A protein surface that mixes exposed aromatic rings with charged side chains poses an awkward chemical problem: a binder has to cover the greasy parts without stranding the charges away from water. The target here, a CSD domain-containing protein from Gammaproteobacteria, offers such a surface to an antibody Fv. All the structures and binding effects that follow are computed predictions, not measurements.

The target sequence is: MSKETGYINAFNDFKGFGFIRREKGKDVYFSIDDFETEVEFEAVSVGLQVAFLVKKEAKGPKAFCIEFS

The starting antibody, numbered sequentially along each chain, is: VH: QVQLVESGGGVVRPGRSLRLSCAASGFTVRKYDMNWVRQAPGKGLEWVAYIRKYSNSAYYRDSVKGRFTISRDDSKNTLYLQMNSLRTEDTAVYYCAREFLPGSSSSSDDFGIEVWGLGTTVTVSS VL: DIVMTQSPLSLSVTPGEPASISCRSSQSLQAYEGYDLLDWYLQKPGHSPQLLIYLVSNRASGVPDRFSGSGSGTEYTLKISRVEAEDVGVYYCMQSLQSSPTFGQGTKLEIK

Predicted complex (target, then binder):
Amino acid sequence: MSKETGYINAFNDFKGFGFIRREKGKDVYFSIDDFETEVEFEAVSVGLQVAFLVKKEAKGPKAFCIEFS
Amino acid sequence: QVQLVESGGGVVRPGRSLRLSCAASGFTVRKYDMNWVRQAPGKGLEWVAYIRKYSNSAYYRDSVKGRFTISRDDSKNTLYLQMNSLRTEDTAVYYCAREFLPGSSSSSDDFGIEVWGLGTTVTVSS
Amino acid sequence: DIVMTQSPLSLSVTPGEPASISCRSSQSLQAYEGYDLLDWYLQKPGHSPQLLIYLVSNRASGVPDRFSGSGSGTEYTLKISRVEAEDVGVYYCMQSLQSSPTFGQGTKLEIK
């Protein structure tokens, strides 16, 4: 699998989840735990560019192996 | 099996302090957002405090800010609630609770406060 | 704080009949399109609370499919298609959108 790129479109800093907007396809759910390295909540904000892998789940696509790009 | 067991409750006079403990088994407390939720006699559920996984960032309901401190001891796999300047309004059963936010590598799909302890009773009276 | 208002506060149901519990929030619970941070809990008599429904409509592990949730924005509903004796207890909705989560007042379900 090769990484896609996108940007953080939404982030709930209380629950630590959000959505990545990509050029094509649905927005992709992510948890702050899905970054490749441990990331502080304060380091995540709307608009940041990310590279990530996508896993299809019953509720829709989920991101993992996320890194800032 | 995943389990949470609270202790440290008791009967105390207003103005005194208690420390509640929550011993966790079957999982590592540091890896989960952890909550204290209370229930006054004959009343509904009331959220009290929350500690962020992997950090010491903590959040409190307004009525306990400055009086209560949530904390975690990773070596003992135990969550604490230090309760100072206790008031009669703090009388309740206190539940320790694990919150889960599923990531893509998680085997659980549950989202929310999924594991609750048995509760420990705090009575603040003259 | 976000105020959560449940109705009814008490419900008496004949076994085998449906039940419906409403929950309203003082502001939208939508964190993202299709993601309203509203959960339902059941506290059976003498027991700790248990998670029933998360994110409006998803049943927690082990919850029978007679329980369902719906709603969006500020209005949410928990339905039990056929009430059984084991469903007795107090049902709470809870919002976790903000760092100060709040519960509804609770709805006591009893069997007629």
């Amino acid at each position: 699998m090769s990484k896609e790129t996108g940007y953080i479109n939404a982030f709930n800093d209380f629950k630590g989840f959000g959505f990545i907007r990509r050029e094509k396809g649905k927005d992709v759910y992510f948890s702050i735990d899905d970054f490749e390295t441990e990331v502080e909540f304060e380091a995540v904000s709307v608009g940041l560019q990310v590279a990530f892998l996508v896993k299809k789940e019953a509720k829709g696509p989920k991101a993992f192996c996320i890194e800032f790009s | 099996q995943v389990q949470l067991v609270e202790s440290g409750g008791g009967v105390v006079r207003p103005g005194r302090s208690l420390r509640l403990s929550c011993a966790a088994s079957g999982f590592t407390v540091r890896k989960y957002d952890m909550n204290w939720v209370r229930q006054a006699p004959g009343k509904g559920l009331e959220w009290v405090a929350y500690i962020r996984k992997y950090s010491n960032s903590a959040y409190y309901r307004d009525s306990v800010k400055g009086r209560f401190t949530i904390s975690r001891d990773d070596s003992k796999n135990t969550l604490y609630l230090q309760m100072n300047s206790l008031r009669t309004e703090d009388t309740a059963v206190y539940y320790c609770a694990r919150e889960f936010l599923p990531g893509s590598s998680s085997s659980s799909d549950d989202f929310g406060i999924e594991v609750w302890g048995l509760g420990t009773t705090v009575t603040v009276s003259s | 704080d976000i105020v959560m208002t449940q109705s009814p506060l008490s419900l008496s149901v004949t076994p085998g009949e449906p039940a419906s519990i409403s929950c309203r929030s003082s502001q939208s619970l939508q964190a993202y399109e299709g993601y309203d941070l509203l959960d339902w809990y059941l506290q059976k008599p003498g027991h700790s609370p248990q998670l029933l429904i998360y994110l409006v409509s998803n049943r927690a592990s082990g919850v029978p499919d007679r329980f369902s949730g719906s709603g969006s924005g500020t209005e949410y509903t928990l339905k039990i298609s056929r009430v059984e004796a084991e469903d007795v207890g107090v049902y709470y909705c809870m919002q976790s959108l903000q760092s100060s989560p709040t519960f509804g007042q609770g709805t006591k379900l009893e069997i007629k």

At the outset, the light chain lies against the target's F14, F17, F19 and Y29. The heavy chain shares that patch and forms salt bridges with target K15 and D33.

In the first round, is light-chain Y32V a favourable substitution? No, it is predicted to be strongly unfavourable. The tyrosine, in CDR-L1, rests against target A10, F19 and D27 and hydrogen-bonds to D27. Valine has neither a ring nor a polar group, which may explain the loss, though the variant cannot be placed reliably on the target.

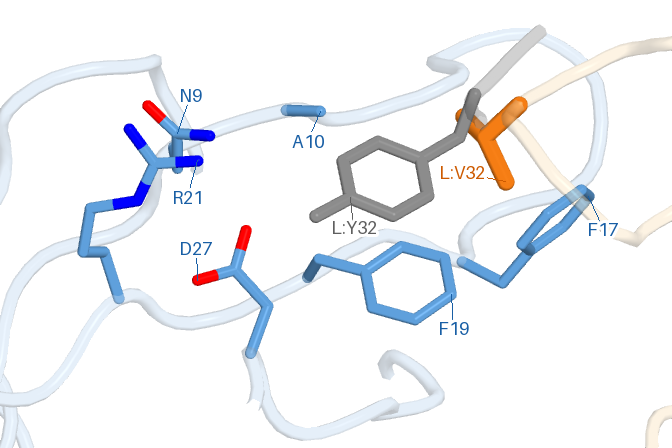
Light-chain Y32V, with the old side chain in gray, the new one in orange, and target residues including A10, F19 and D27 in blue. Each close-up shows one of several predicted models, with close polar atoms joined by dashes; the discussion ignores those that don't recur across predictions.

Is light-chain Y32I likely to make the antibody stickier? No, it is predicted to be less sticky. Its binding geometry is also uncertain, but isoleucine cannot replace the hydrogen bond to target D27, and greasy bulk alone seems a poor substitute for tyrosine.

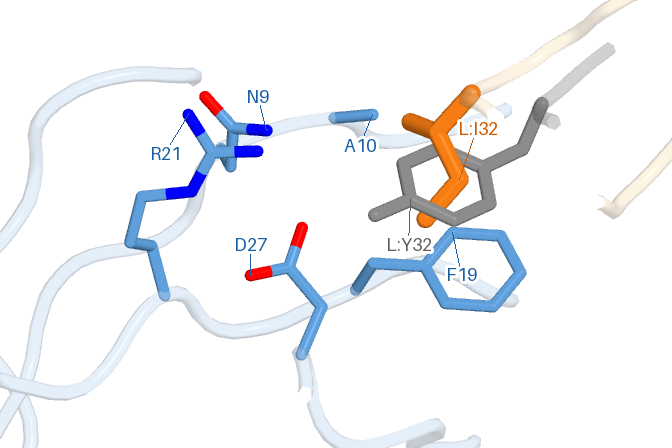
Light-chain Y32I beside target A10, F19 and D27.

Which way does binding move with heavy-chain N56D+F111D? Downward, in the prediction. N56 in CDR-H2 has no lasting target contact, while F111 in CDR-H3 leans on target K15 and F17. Trading that ring for a charge is a plausible cost, but the substitutions come together and yield no dependable structure.

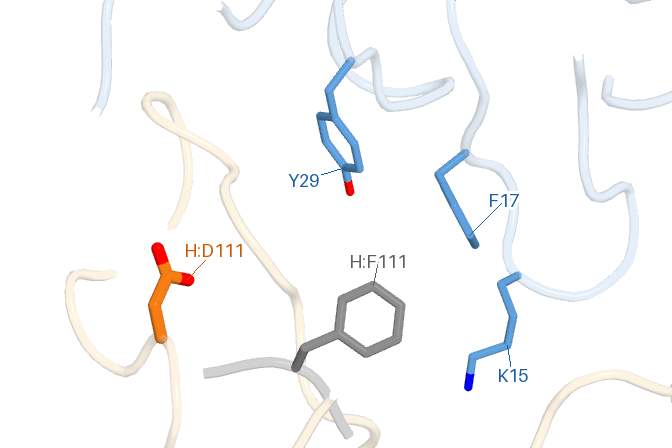
Heavy-chain F111D, laid onto the earlier design's pose, near target K15, F17 and Y29.

Does heavy-chain K53P favour binding? No, the computed effect is strongly unfavourable. This CDR-H2 lysine forms a salt bridge with target D33. Proline removes the charge and constrains the backbone, and with the variant's placement uncertain, this round cannot separate those effects.

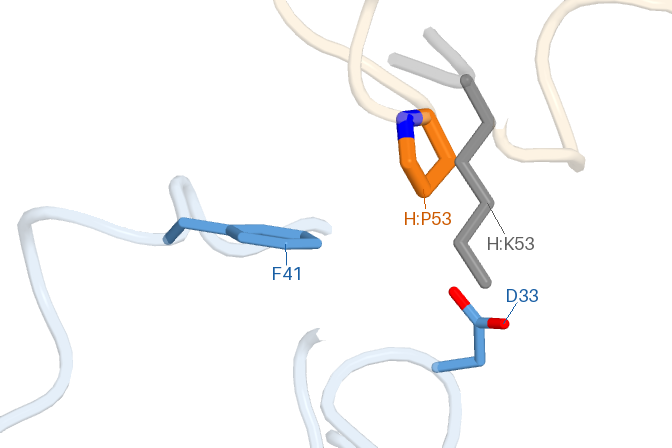
Heavy-chain K53P near target D33 and F41.

Should heavy-chain Y54R + light-chain A31F make the antibody stickier? Yes, it is predicted to be much stickier, and the pair is carried forward in the best design so far. In CDR-H2, the tyrosine only rests against target E38, whereas arginine keeps that contact and forms salt bridges with target D33 and E38. In CDR-L1, alanine just grazes target N12 and F17, whereas phenylalanine settles against A10, F11, N12, F17, G18 and F19. A positive charge suits the acidic patch and a ring suits the aromatic one, though their shares of the gain are unknown.

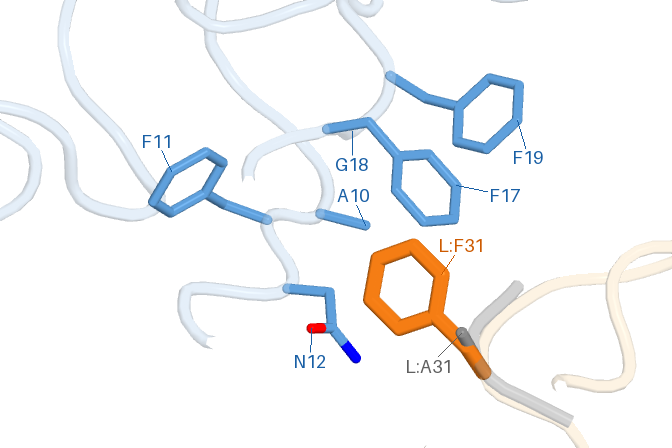
Light-chain A31F among target A10, F11, N12, F17, G18 and F19.

Where does binding go with heavy-chain K53P on this new background? The prediction moves downward. The lysine pairs with target D33 and touches F41, while proline holds neither, and heavy-chain F111 also loses contact with target K15. Proline may be disturbing the loop's shape.

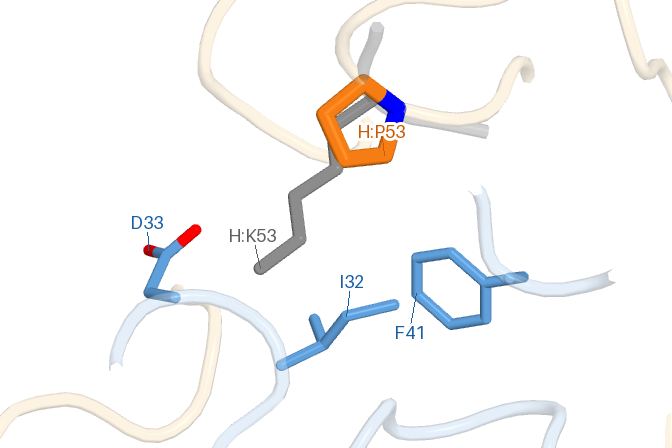
Heavy-chain K53P beside target I32, D33 and F41.

Is heavy-chain L101D + light-chain Y32H a favourable change? It is predicted to be neutral and is not kept. In CDR-H3, a leucine touching target K15 becomes an aspartate near the like charge of target D33. The histidine gives up target A10 but preserves the F19 contact and the hydrogen bond to D27. A polar ring thus seems a workable stand-in for tyrosine, although opposing effects could be cancelling.

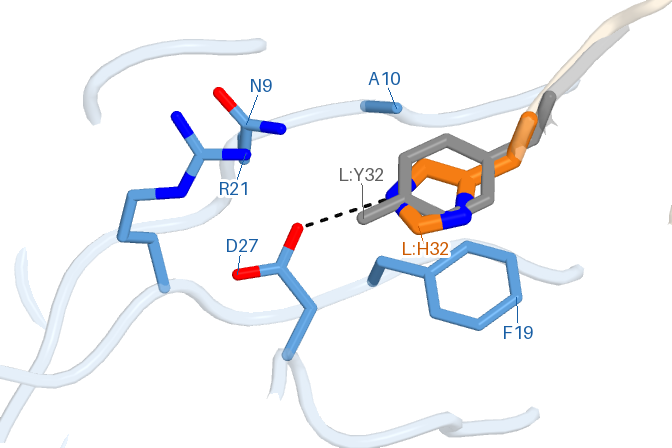
Light-chain Y32H with target A10, F19 and D27.

Is light-chain L37I likely to add stickiness? No, predicted binding is about unchanged, so leucine stays. Both side chains touch target F17 from CDR-L1, and isoleucine's extra contact with target K15 brings no evident benefit.

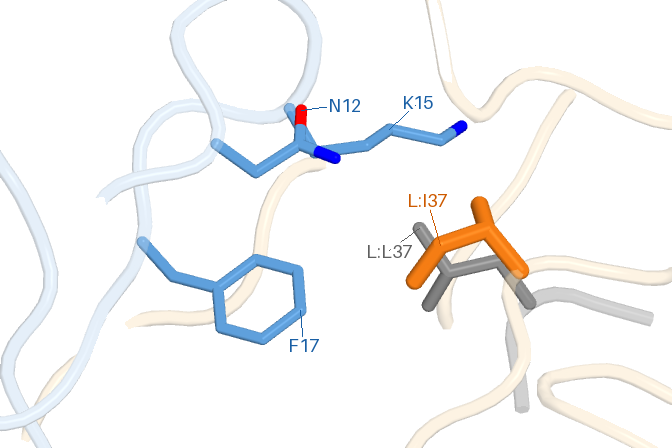
Light-chain L37I near target N12, K15 and F17.

In which direction does light-chain F31V+Y32H move binding? Downward, as modelled. Valine reaches only target N12 and F17, abandoning much of the surface that phenylalanine covers. Histidine again loses target A10 while holding F19 and D27. Since that histidine also appears in a neutral pair, the missing F31 ring is the likelier cause.

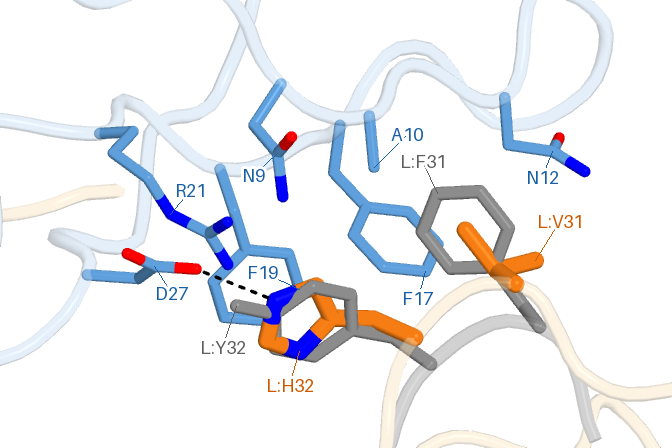
Light-chain F31V+Y32H facing target A10, N12, F17, F19 and D27.

Would light-chain S99N be favourable? It computes as neither helpful nor harmful, and serine remains. Asparagine turns a glancing CDR-L3 contact with target F14 into a fuller one, apparently too small a difference to matter.

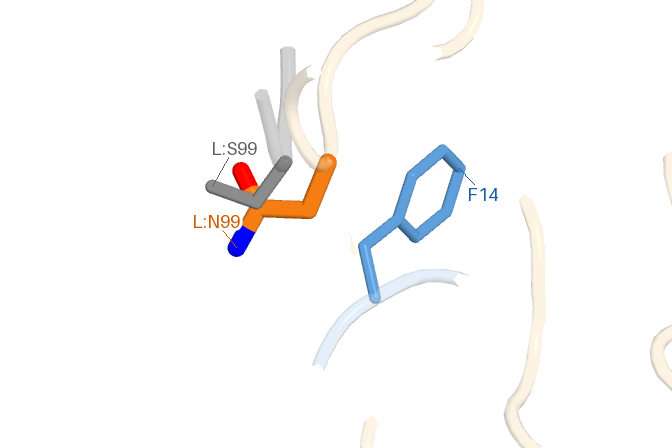
Light-chain S99N next to target F14.

Does light-chain Y35S make for a stickier antibody? No, it is expected to be less sticky. This CDR-L1 tyrosine lies against target F17, F19 and Y29, while serine merely brushes F19. Heavy-chain L101 shifts from target K15 to F17 and S31, and heavy-chain S104 gains a backbone hydrogen bond to target K55, but these apparently cannot repay the lost ring packing.

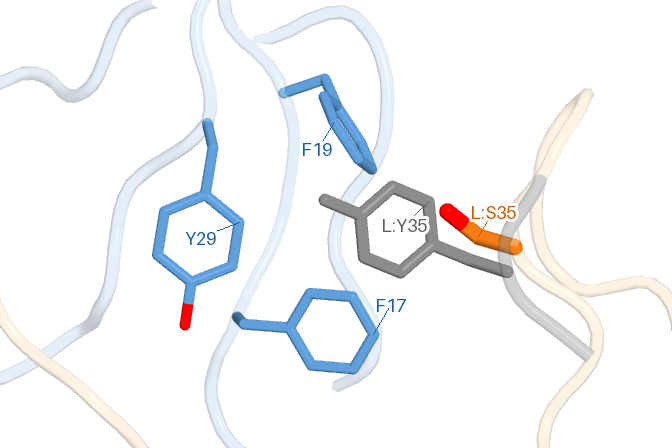
Light-chain Y35S with target F17, F19 and Y29.

Which way does light-chain Y32V+S96E take binding? The predicted direction is down. Valine retains only target F19, losing A10 and the hydrogen bond to D27. In CDR-L3, glutamate gains a salt bridge with target K15 but drops serine's contact with F14. Other contacts rearrange too, with light-chain Y35 leaving target F17. The first round makes valine the suspect, and glutamate's own effect remains unknown.

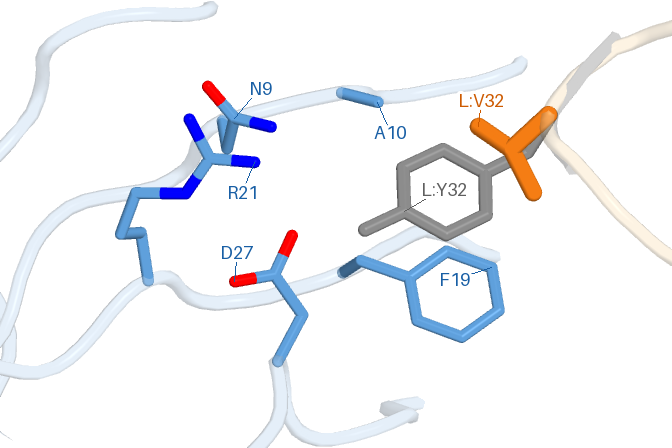
Light-chain Y32V beside target A10, F19 and D27.

Is heavy-chain L101Q favourable for binding? The prediction is neutral, and leucine is retained. Glutamine keeps the contact with target K15 and adds a hydrogen bond to the backbone of target F14. That bond may only repay the cost of taking an amide out of water.

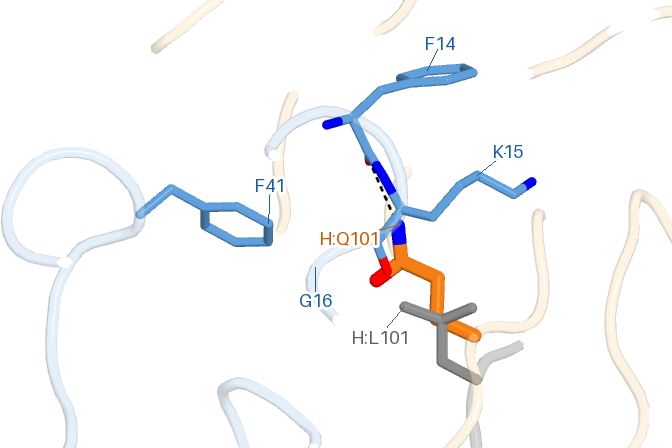
Heavy-chain L101Q near target F14, K15 and G16.

Might light-chain P101I make the antibody stickier? No, modelled binding is much the same, so proline stays. Either residue sits against target F14 from CDR-L3, and the larger one finds no new partner.

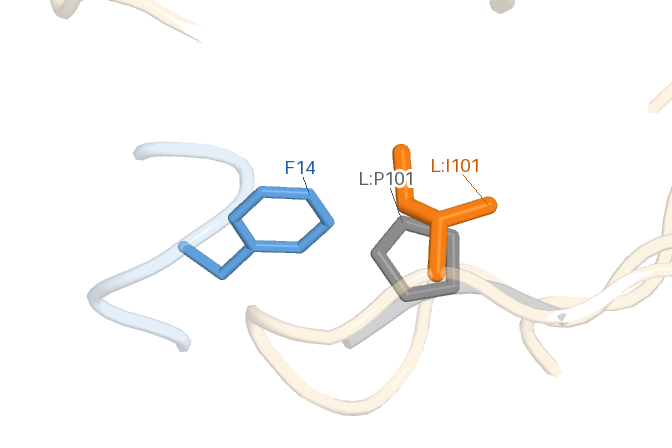
Light-chain P101I next to target F14.

Where does heavy-chain K53A+E99G move binding? Nowhere: the prediction stays about flat, and the pair is set aside. K53 loses its salt bridge to target D33 and its contact with F41, and E99 in CDR-H3 loses its bridge to target K15. Heavy-chain F111 gains target Y29, perhaps compensating. These bridges look dispensable here, which suggests that K53P suffers from proline itself more than from the missing charge.

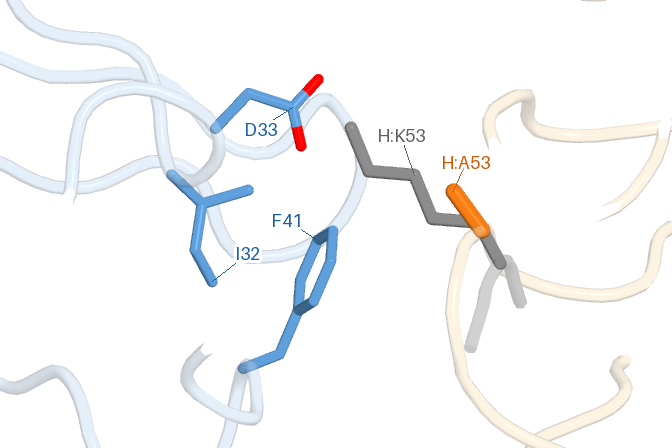
Heavy-chain K53A with target I32, D33 and F41.

Is light-chain S96M a favourable substitution? Yes, it is predicted to be favourable, and it joins the best design so far. Methionine touches target F14 and K15 just as serine does, so its partners alone do not explain the gain. Its longer, nonpolar side chain may cover them better. The benefit could also lie in the heavy chain, where L101 moves from target K15 to F17, and S104 gains contact with target F64 and a backbone hydrogen bond to K55.

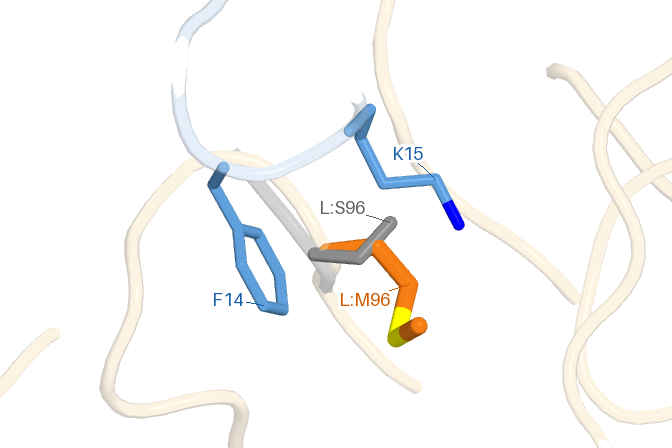
Light-chain S96M beside target F14 and K15.

Is heavy-chain D33K likely to increase stickiness? Yes, the antibody is predicted to be stickier, and the lysine is kept. The CDR-H1 aspartate hardly reaches target F14, whereas lysine lies along it and donates a hydrogen bond to its backbone, which a charged aspartate cannot do. Meanwhile, heavy-chain R52 trades a hydrogen bond to the backbone of target D13 for a salt bridge with E42, light-chain S99 closes on target F14, and light-chain M96 releases target K15. A closer fit around F14 is a reasonable explanation.

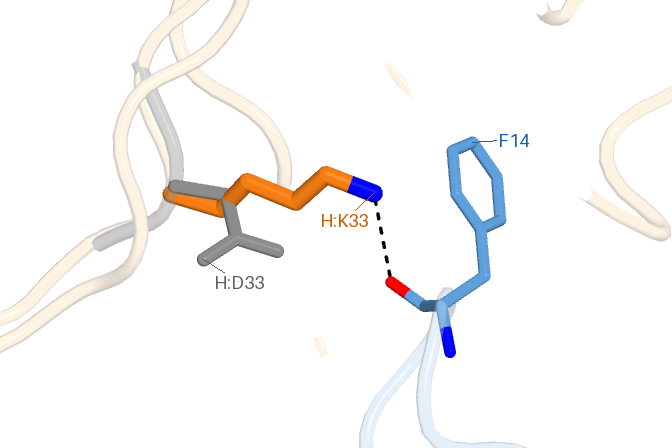
Heavy-chain D33K next to target F14.

The best design overall combines heavy-chain D33K+Y54R with light-chain A31F+S96M. It is predicted to bind far better than the starting antibody, with a confidently modelled interface.

Its sequence is: VH: QVQLVESGGGVVRPGRSLRLSCAASGFTVRKYKMNWVRQAPGKGLEWVAYIRKRSNSAYYRDSVKGRFTISRDDSKNTLYLQMNSLRTEDTAVYYCAREFLPGSSSSSDDFGIEVWGLGTTVTVSS VL: DIVMTQSPLSLSVTPGEPASISCRSSQSLQFYEGYDLLDWYLQKPGHSPQLLIYLVSNRASGVPDRFSGSGSGTEYTLKISRVEAEDVGVYYCMQMLQSSPTFGQGTKLEIK

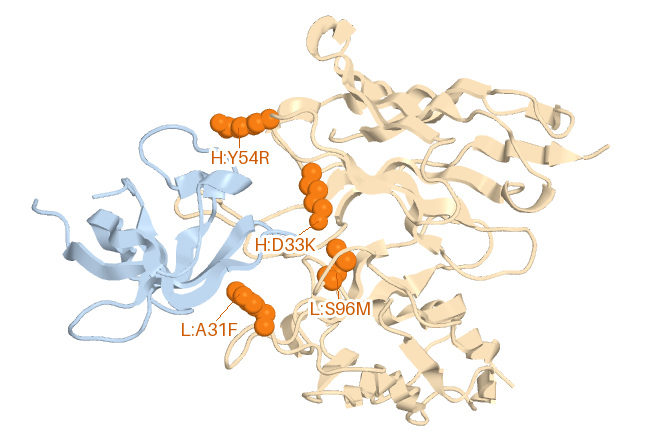
The final complex, with the target in pale blue, the antibody in pale orange, and side chains that differ from the start as orange spheres.

For this target, the predictions favour aromatic cover over F17 and F19, supplied by light-chain F31, Y32 and Y35, with position 32 also offering a hydrogen bond to target D27. Heavy-chain F111 extends that cover toward target K15 and Y29. Around target F14, they favour long side chains: a nonpolar methionine at light-chain 96 and a lysine at heavy-chain 33 that can reach the target's backbone. Arginine at heavy-chain 54 suits the acidic edge at target E38, although it is only tested alongside light-chain A31F.

The predictions argue against small or branched aliphatic replacements for the CDR-L1 rings, against proline at heavy-chain 53, and against aspartates placed together at heavy-chain 56 and 111. They also give little reason to chase every possible contact, since an added hydrogen bond or a lost salt bridge can leave predicted binding about where it was.